# Side-chain changes in an antibody Fv modelled against a Halopelagius DUF7344 domain-containing protein

Target, the DUF7344 domain-containing protein (residues written without a prefix): MAAKEGGNWFDGAFGDYFAVLGEEHRDAVVEILADEGSSVGLSELAERVAAETRGVSLDGLPASDVERVELSLHHNHLPKLDEAGVVAYASGEKHVAPTDDTEAADDLVGSDHPFSTV

Starting Fv (heavy chain H: and light chain L:, each numbered sequentially): VH: QVQLVESGPGLVQPSQSLSITCTVSGFSLSRSHIHWVRQSPGKGLEWLGVIIKDGKTYYNAAFISRLSITKDNSKSQVFFKMNSLQPNDTAVYYCDRESRILGASVYWGQGTLVTVSA VL: DVLMTQSPLSLPVSLGDQASISCRSSQTLVNSYGNIFLEWYLQKPGQSPKLLIYKVSRQLYGVPDRFSGSGSGTDFTLKISRVEAEDLGVYYCFQRVKSPATFGGGTKLEIK

Folding the sequences together gives this model.
């Protein structure tokens, strides 16, 4: 990866996104929230993350797999994304909202894959 | 349910242009990379090109002089156009969705047969 | 272009056998970030290709555990530990790192 001089690439903002991106569940959360543009409940988010990370329709997922994803989102991934400012996680109310940073983070999802724009 | 459906002309006369529409559903086209692949008895599977989420295209150099891929995000459609068809362009043409999470082509259309008369 | 050479072209087996399919690339498949993008697809008659393995060794959800991918550099392998009737068809390797992306020529897994 080449860093660009004179831009915000060397500011901590991009470094913070790279600290939480590149993990499939967190990448899926960012993509889903950027597309929604509004708050999503944890249970619905877990279903969609499970489907995206597995590359299948929701119909093909056992409830136990979705439950495992929900637990990992609640205890691990959403707290990390929230701390980085990429999402806003209301853990008591169990809903997740995009922030002003969510779209910028989505631009970096898969940036280490072929055919990326970044 | 993620779905891609190719719609093409079936039969094309030599030297004419081919237009195929890939209609997608169950995912955001504006956040997706869509690849085109064809399969013929003589040449097997050939990658033709990709349109990425921001609309930039990458083409197989063997086809770049006669191939154009465009999209309309609001219609959930990707448009494939290839000029100057010859009989050896007879093939099944596929569109497929690359997962930005997995970096791989998880969902494929069923394909559409295009026959160029001899 | 990166040439993807598969061997064997035809692999006759008895059900329950182990099968091993080779894919050799004419160039290394490491991108500028140090990641390797090599995929395996199965195509059954009348169907589009279906992804089995991505990033060399990662198994897509729902693909049976008997499928495994390995390799590095230019040499890659798909193994099936116990072939079942549903595994019959043509297997393709695919690289997406170097433009143009390219497929191998295919390996037909069929009953002896």
């Amino acid at each position: 990866m080449a860093a660009k001089e004179g831009g915000n690439w060397f500011d901590g903002a991009f470094g913070d996104y790279f600290a939480v991106l590149g993990e499939e569940h967190r990448d899926a959360v960012v993509e889903i929230l950027a597309d929604e543009g509004s708050s999503v409940g944890l249970s619905e988010l877990a279903e969609r993350v499970a489907a995206e990370t597995r590359g299948v329709s929701l119909d093909g997922l056992p409830a136990s797999d979705v439950e495992r994803v929900e637990l990992s989102l609640h205890h691990n991934h959403l707290p990390k994304l929230d701390e980085a400012g990429v999402v806003a996680y209301a853990s008591g109310e169990k809903h997740v909202a995009p922030t002003d940073d969510t779209e910028a983070a989505d631009d970096l999802v898969g940036s280490d894959h072929p055919f990326s724009t970044v | 349910q993620v779905q891609l459906v190719e719609s093409g002309p079936g039969l094309v006369q030599p030297s004419q242009s081919l237009s195929i529409t890939c209609t997608v559903s169950g995912f955001s086209l504006s956040r997706s990379h869509i690849h085109w692949v064809r399969q013929s008895p003589g040449k097997g599977l050939e990658w033709l090109g990709v349109i990425i989420k921001d609309g930039k295209t990458y083409y197989n150099a063997a086809f770049i002089s006669r191939l154009s891929i465009t999209k309309d995000n609001s219609k959930s459609q990707v448009f494939f156009k290839m000029n100057s068809l010859q009989p050896n362009d007879t093939a099944v043409y596929y569109c497929d969705r690359e997962s930005r999470i997995l970096g791989a082509s998880v969902y494929w259309g069923q394909g559409t047969l295009v026959t160029v008369s001899a | 272009d990166v040439l993807m050479t598969q061997s064997p072209l035809s692999l006759p087996v008895s059900l329950g056998d182990q099968a091993s399919i080779s894919c050799r690339s004419s160039q290394t498949l490491v991108n500028s970030y140090g990641n390797i993008f090599l995929e395996w697809y199965l195509q059954k008659p009348g169907q589009s290709p279906k992804l089995l393995i991505y990033k060399v060794s990662r198994q897509l959800y729902g693909v049976p555990d008997r499928f495994s991918g390995s390799g590095s550099g230019t040499d890659f392998t798909l193994k099936i530990s116990r072939v079942e009737a549903e595994d019959l068809g043509v297997y393709y390797c695919f690289q997406r790192v170097k433009s143009p992306a390219t497929f191998g020529g295919g390996t037909k897994l069929e009953i002896k």

All structures and effects on binding were computed, not measured, and reflect how a structure prediction model judged each interface.

## 1. H:G103F

Introducing H:G103F into CDR-H3 was predicted to lower binding. The glycine had only grazed H113, whereas the ring lay against G110 and H113. However, H:L102 lost E24 and L:R96 moved from P114 to H113, suggesting that the added bulk disturbed its neighbours.

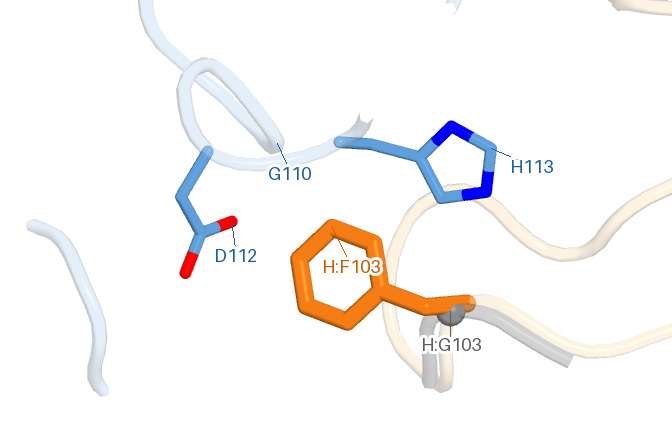
H:G103F beside G110, D112 and H113, with the old side chain gray, the new one orange and target residues blue. Only one of the repeated predictions is pictured each time, with dashes for its possible hydrogen bonds; a bond that most other predictions lack is treated as absent in the text.

## 2. H:I101L

The predicted affinity conferred by H:I101L trailed far behind that of the running best, still the starting design. This CDR-H3 isoleucine had rested against helical residues E24, D27 and A28. Leucine kept the latter two but exchanged E24 for E52 and T53, and H:L102 also lost E24. The isomers are similarly hydrophobic, so the fit probably depended on where the side chain branched.

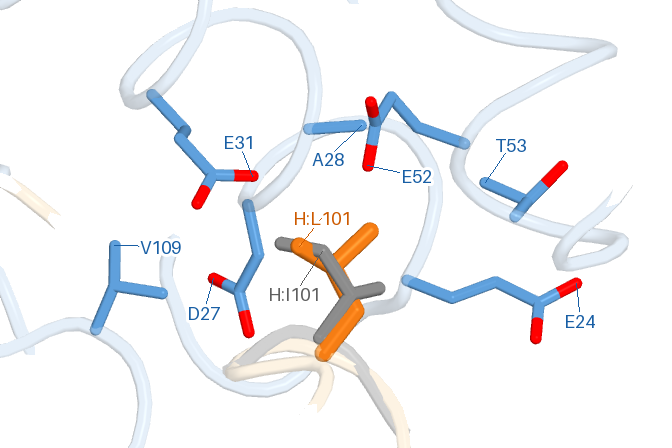
H:I101L among E24, D27, A28, E52 and T53.

## 3. H:S28K and L:Y33H

Under H:S28K and L:Y33H, the modelled interface became neither stronger nor weaker, and the pair was not kept. In CDR-H1, lysine replaced a hydrogen bond to D35 with a salt bridge. In CDR-L1, histidine retained D112 but lost tyrosine's contact and backbone hydrogen bond with S111. Either both changes mattered little or they offset each other.

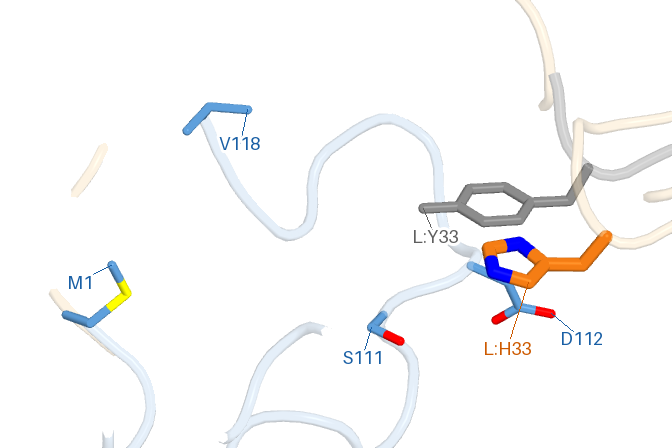
L:Y33H near S111 and D112.

## 4. L:P100T

With L:P100T swapped into CDR-L3, the Fv ended up a stronger predicted binder and became the running best. Proline had made no steady target contact, and threonine only brushed F115, while H:L102 lost its packing with E24 and H:Y107 its hydrogen bond to G55. These contacts did not explain the gain, although removing proline's backbone constraint may have let the loop settle better.

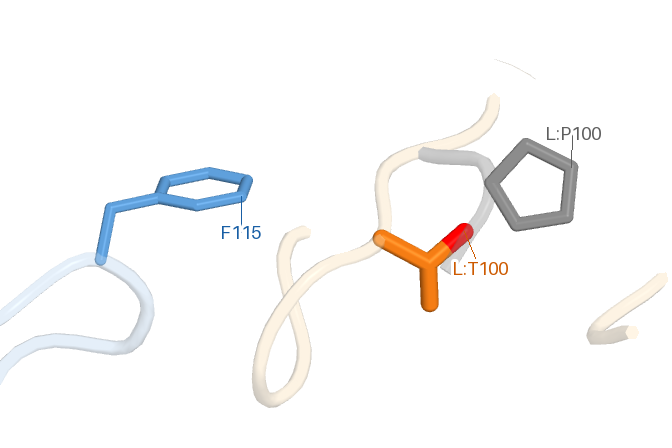
L:P100T beside F115.

## 5. H:S99F and L:F37L

Introducing H:S99F and L:F37L was predicted to lower binding sharply. In CDR-H3, phenylalanine lay against E52 and G55, where serine had only skimmed E52. In CDR-L1, leucine gave up the ring's packing across D112, H113 and P114, retaining just a faint touch on D112. That loss was a plausible cause, but neither change was tried alone.

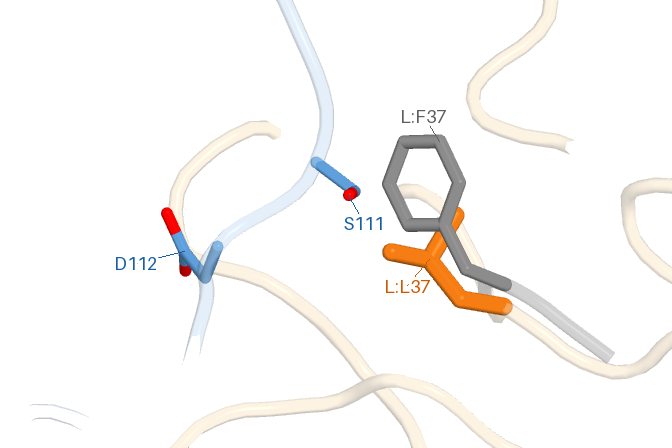
L:F37L near S111 and D112, with the old binder laid onto the new pose.

## 6. H:R100K and H:G103L

The computed affinity conferred by H:R100K and H:G103L fell far short of the running best. Arginine had formed salt bridges with E31 and D106 and hydrogen bonds to the D106 and V109 backbones. Lysine, lacking the broad guanidinium group, kept only the D106 bridge and packing with V109. Leucine settled against H113, which L:F37 lost. Either CDR-H3 change could have contributed.

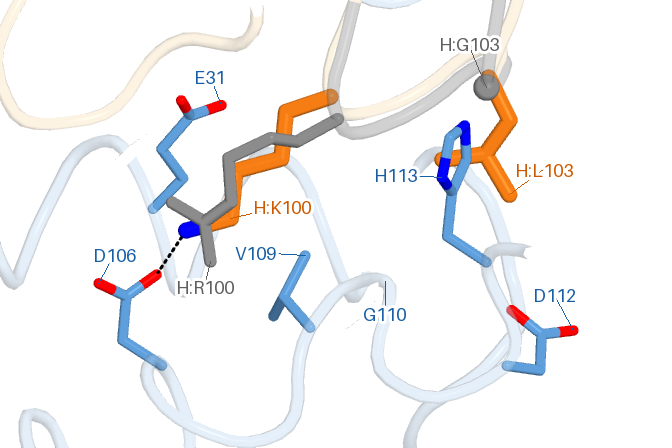
H:R100K and H:G103L with E31, D106, V109 and H113.

## 7. L:V97L

Under L:V97L, the predicted interface was about as strong as before, so valine stayed. Both side chains lay at the fringe of P114, apparently leaving this CDR-L3 position little to grip. A new backbone hydrogen bond between L:K98 and F115 brought no evident benefit.

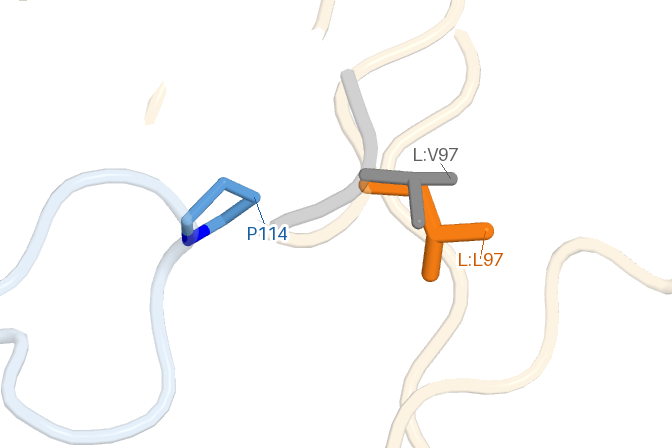
L:V97L beside P114.

## 8. H:G103S and L:Y54F

With H:G103S and L:Y54F swapped in, the Fv was expected to bind much like the running best, which stood. The small serine touched and hydrogen-bonded to H113, without the penalty seen with phenylalanine there. Removing the framework tyrosine's hydroxyl abolished its hydrogen bond to E24. One bond may have compensated for the other.

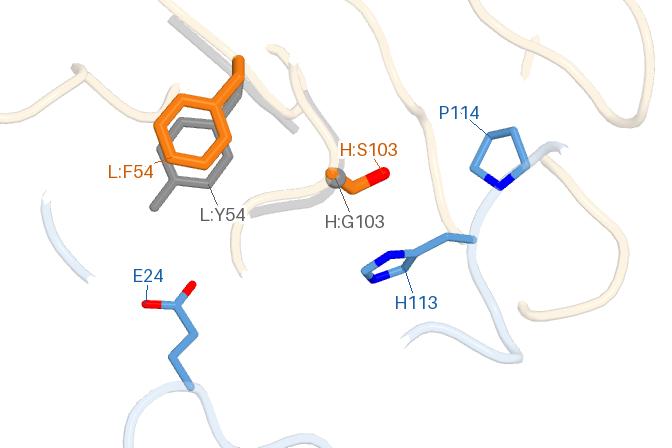
H:G103S and L:Y54F with E24, H113 and P114.

## 9. H:L102F

Introducing H:L102F into CDR-H3 lowered predicted binding. Leucine had sat loosely among E24, E52, T53, G55 and H113, whereas phenylalanine pressed against T53, R54 and G55. The ring seemed to gain this surface at its neighbours' expense: H:I101 lost T53, L:Y61 lost V56, and the salt bridge from L:R58 to E24 broke.

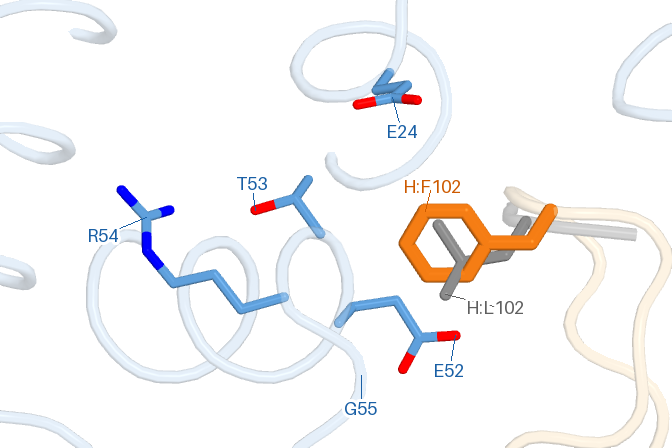
H:L102F near E24, T53, R54 and G55.

## 10. H:R100K and H:I101Y

The modelled affinity conferred by H:R100K and H:I101Y was far below that of the running best. Lysine again lost the E31 salt bridge and the backbone hydrogen bonds. Tyrosine hydrogen-bonded to E31 and reached E52 but, like leucine earlier, abandoned E24. CDR-H1 also loosened at A34, D35 and E103. The blame could not be divided between the changes.

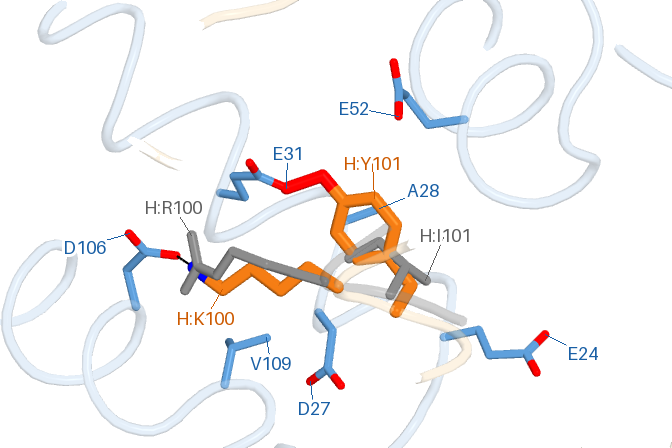
H:R100K and H:I101Y among E24, D27, A28, E31 and D106.

## 11. L:Y33L and L:L60I

Under L:Y33L and L:L60I, the computed interface neither strengthened nor weakened, and neither change was retained. L:L33 kept D112 and lost S111, as histidine had, suggesting that an aromatic ring was dispensable there. In CDR-L2, L:I60 remained peripheral, brushing G55 as well as R54.

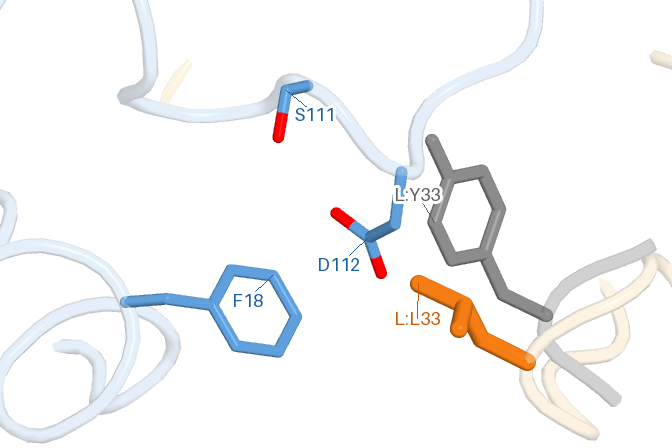
L:Y33L near S111 and D112.

## 12. H:V50T and H:S99T

Swapping in H:V50T and H:S99T left the Fv a weaker predicted binder. The direct contacts hardly changed: H:T50 in CDR-H2 still met F115, and H:T99 still only grazed E52. A hydroxyl may have suited the F115 ring less well than valine's methyl, but H:S28 also lost its hydrogen bond to D35, and the cause remained uncertain.

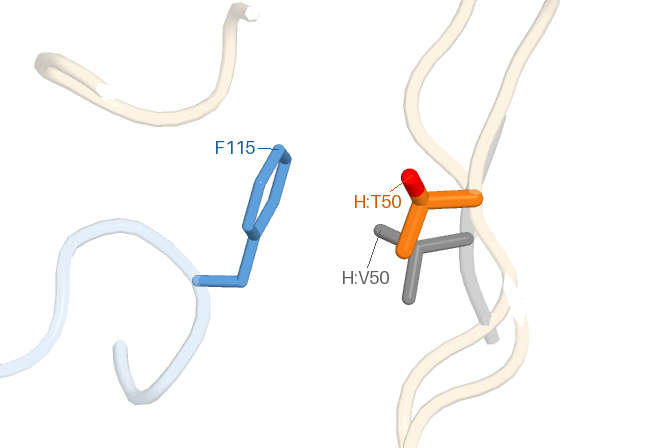
H:V50T beside F115.

## 13. L:R96K and L:T100V

Introducing L:R96K and L:T100V into CDR-L3 was predicted to leave binding intact, and the running best stood. Lysine preserved arginine's packing with P114 and added F115, while valine brushed F115 as threonine had. The threonine hydroxyl therefore seemed unnecessary, consistent with the earlier gain arising from proline's removal.

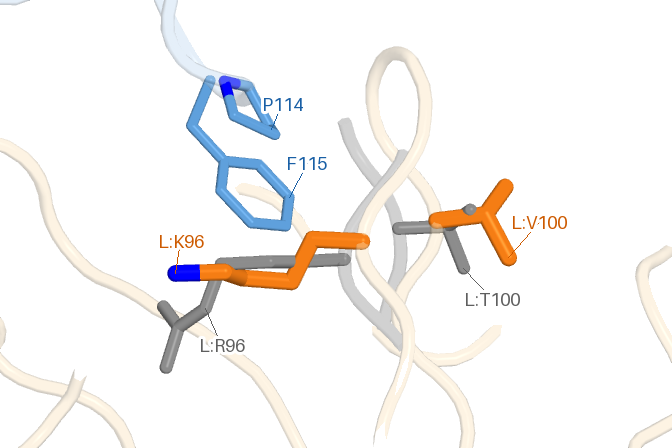
L:R96K and L:T100V with P114 and F115.

## 14. L:Y61R

The predicted affinity conferred by L:Y61R lagged far behind that of the running best. This CDR-L2 tyrosine had lain against R54 and V56 and hydrogen-bonded to D65. Arginine kept R54 and reached T53 but lost V56 and D65. Its new salt bridge with E24 came as L:R58 lost its own, so the change apparently sacrificed a well-fitted ring for no net charge pairing.

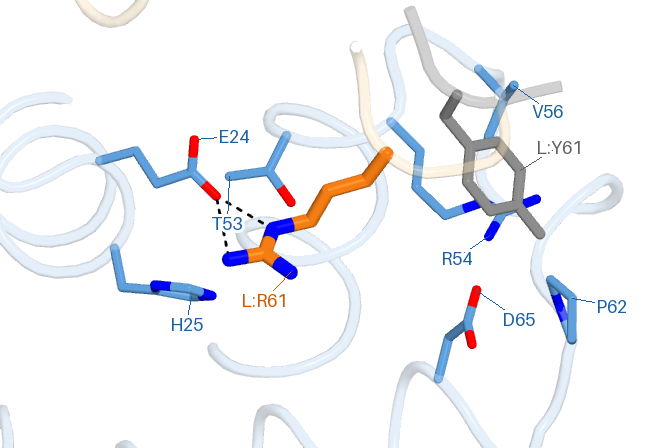
L:Y61R among E24, T53, R54, V56 and D65.

## 15. H:S99N and L:S99H

Under H:S99N and L:S99H, the modelled interface became stronger, and both were carried into the running best. Each serine had been marginal. Asparagine's longer polar side chain hydrogen-bonded to the E52 backbone, while the CDR-L3 histidine bonded to P114 backbone to backbone. H:H33 also engaged F115, and H:K53 gained a salt bridge with D106. Neither change could be credited separately.

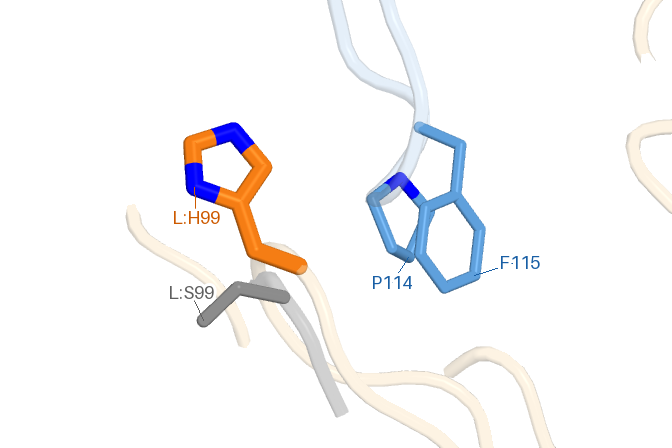
L:S99H beside P114 and F115.

## 16. H:R100K and L:F37Y

With H:R100K and L:F37Y swapped in, the Fv ended up a weaker predicted binder. Tyrosine preserved the ring's packing and added a hydrogen bond to D112. Lysine held D106 and V109 and made a backbone hydrogen bond to H113, but again lacked the E31 salt bridge, while H:K53 lost D106. Lysine was the likelier cause, although it was never tested alone.

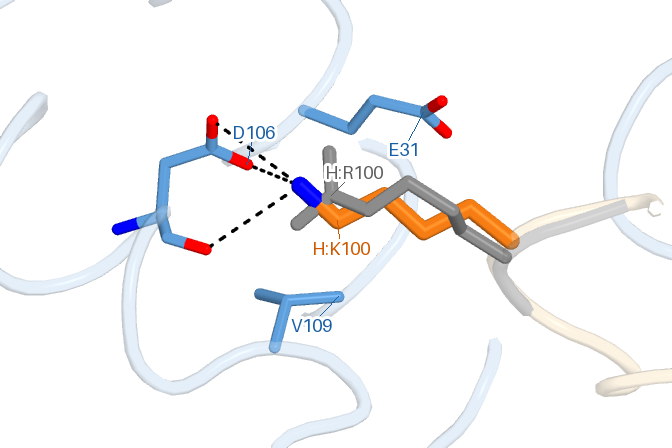
H:R100K with E31, D106 and V109.

## 17. H:I52Y

Introducing H:I52Y into CDR-H2 was predicted to reduce binding. Isoleucine had rested against T117, whereas tyrosine found no steady partner. The pose shifted, and both H:H33 and H:H35 lost F115, suggesting that the ring was too large to sit beside the target's C-terminal tail.

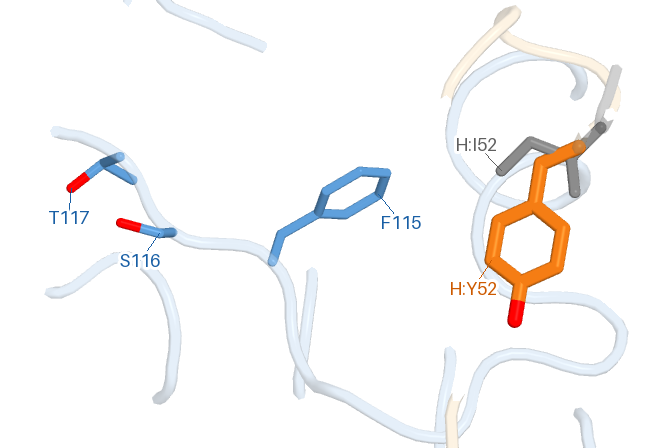
H:I52Y near F115, S116 and T117.

## The final design and the target's preferences

The best design, from round 15, carried L:P100T, H:S99N and L:S99H. Its interface was modelled with confidence, and it was predicted to bind better than the start.

Final Fv: VH: QVQLVESGPGLVQPSQSLSITCTVSGFSLSRSHIHWVRQSPGKGLEWLGVIIKDGKTYYNAAFISRLSITKDNSKSQVFFKMNSLQPNDTAVYYCDRENRILGASVYWGQGTLVTVSA VL: DVLMTQSPLSLPVSLGDQASISCRSSQTLVNSYGNIFLEWYLQKPGQSPKLLIYKVSRQLYGVPDRFSGSGSGTDFTLKISRVEAEDLGVYYCFQRVKHTATFGGGTKLEIK

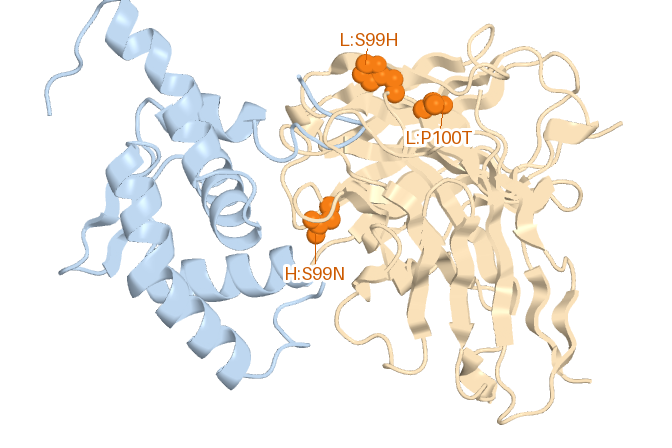
The final complex, with the target pale blue, the binder pale orange and side chains differing from the start as orange spheres.

On the target's acidic helices, the predictions favored arginine at H:100, bridging E31 and D106, and isoleucine at H:101 against E24, D27 and A28. Basic H:R31, H:K53, H:R97 and L:R58, none of them varied, paired with further carboxylates. Tyrosine at L:61 suited the mixed surface of R54, V56, L61 and D65.

The target's tail was held largely by aromatic and aliphatic side chains. H:H33, H:H35, H:W47, H:V50 and H:Y58 surrounded F115, the compact H:I52 met T117, and the L:F37 ring spanned D112 to P114. The predicted gains came at initially marginal positions, from replacing proline at L:100 and from combining asparagine at H:99 with histidine at L:99. H:28, L:33, L:60, L:96 and L:97 appeared tolerant of the changes tried.

The predictions argued against larger rings at H:52, H:102 and H:103, a charge at L:61, and even conservative replacement of H:I101. Lysine at H:100 and leucine at L:37 were also disfavored, though only in paired changes. Added contacts seldom helped when established ones were displaced.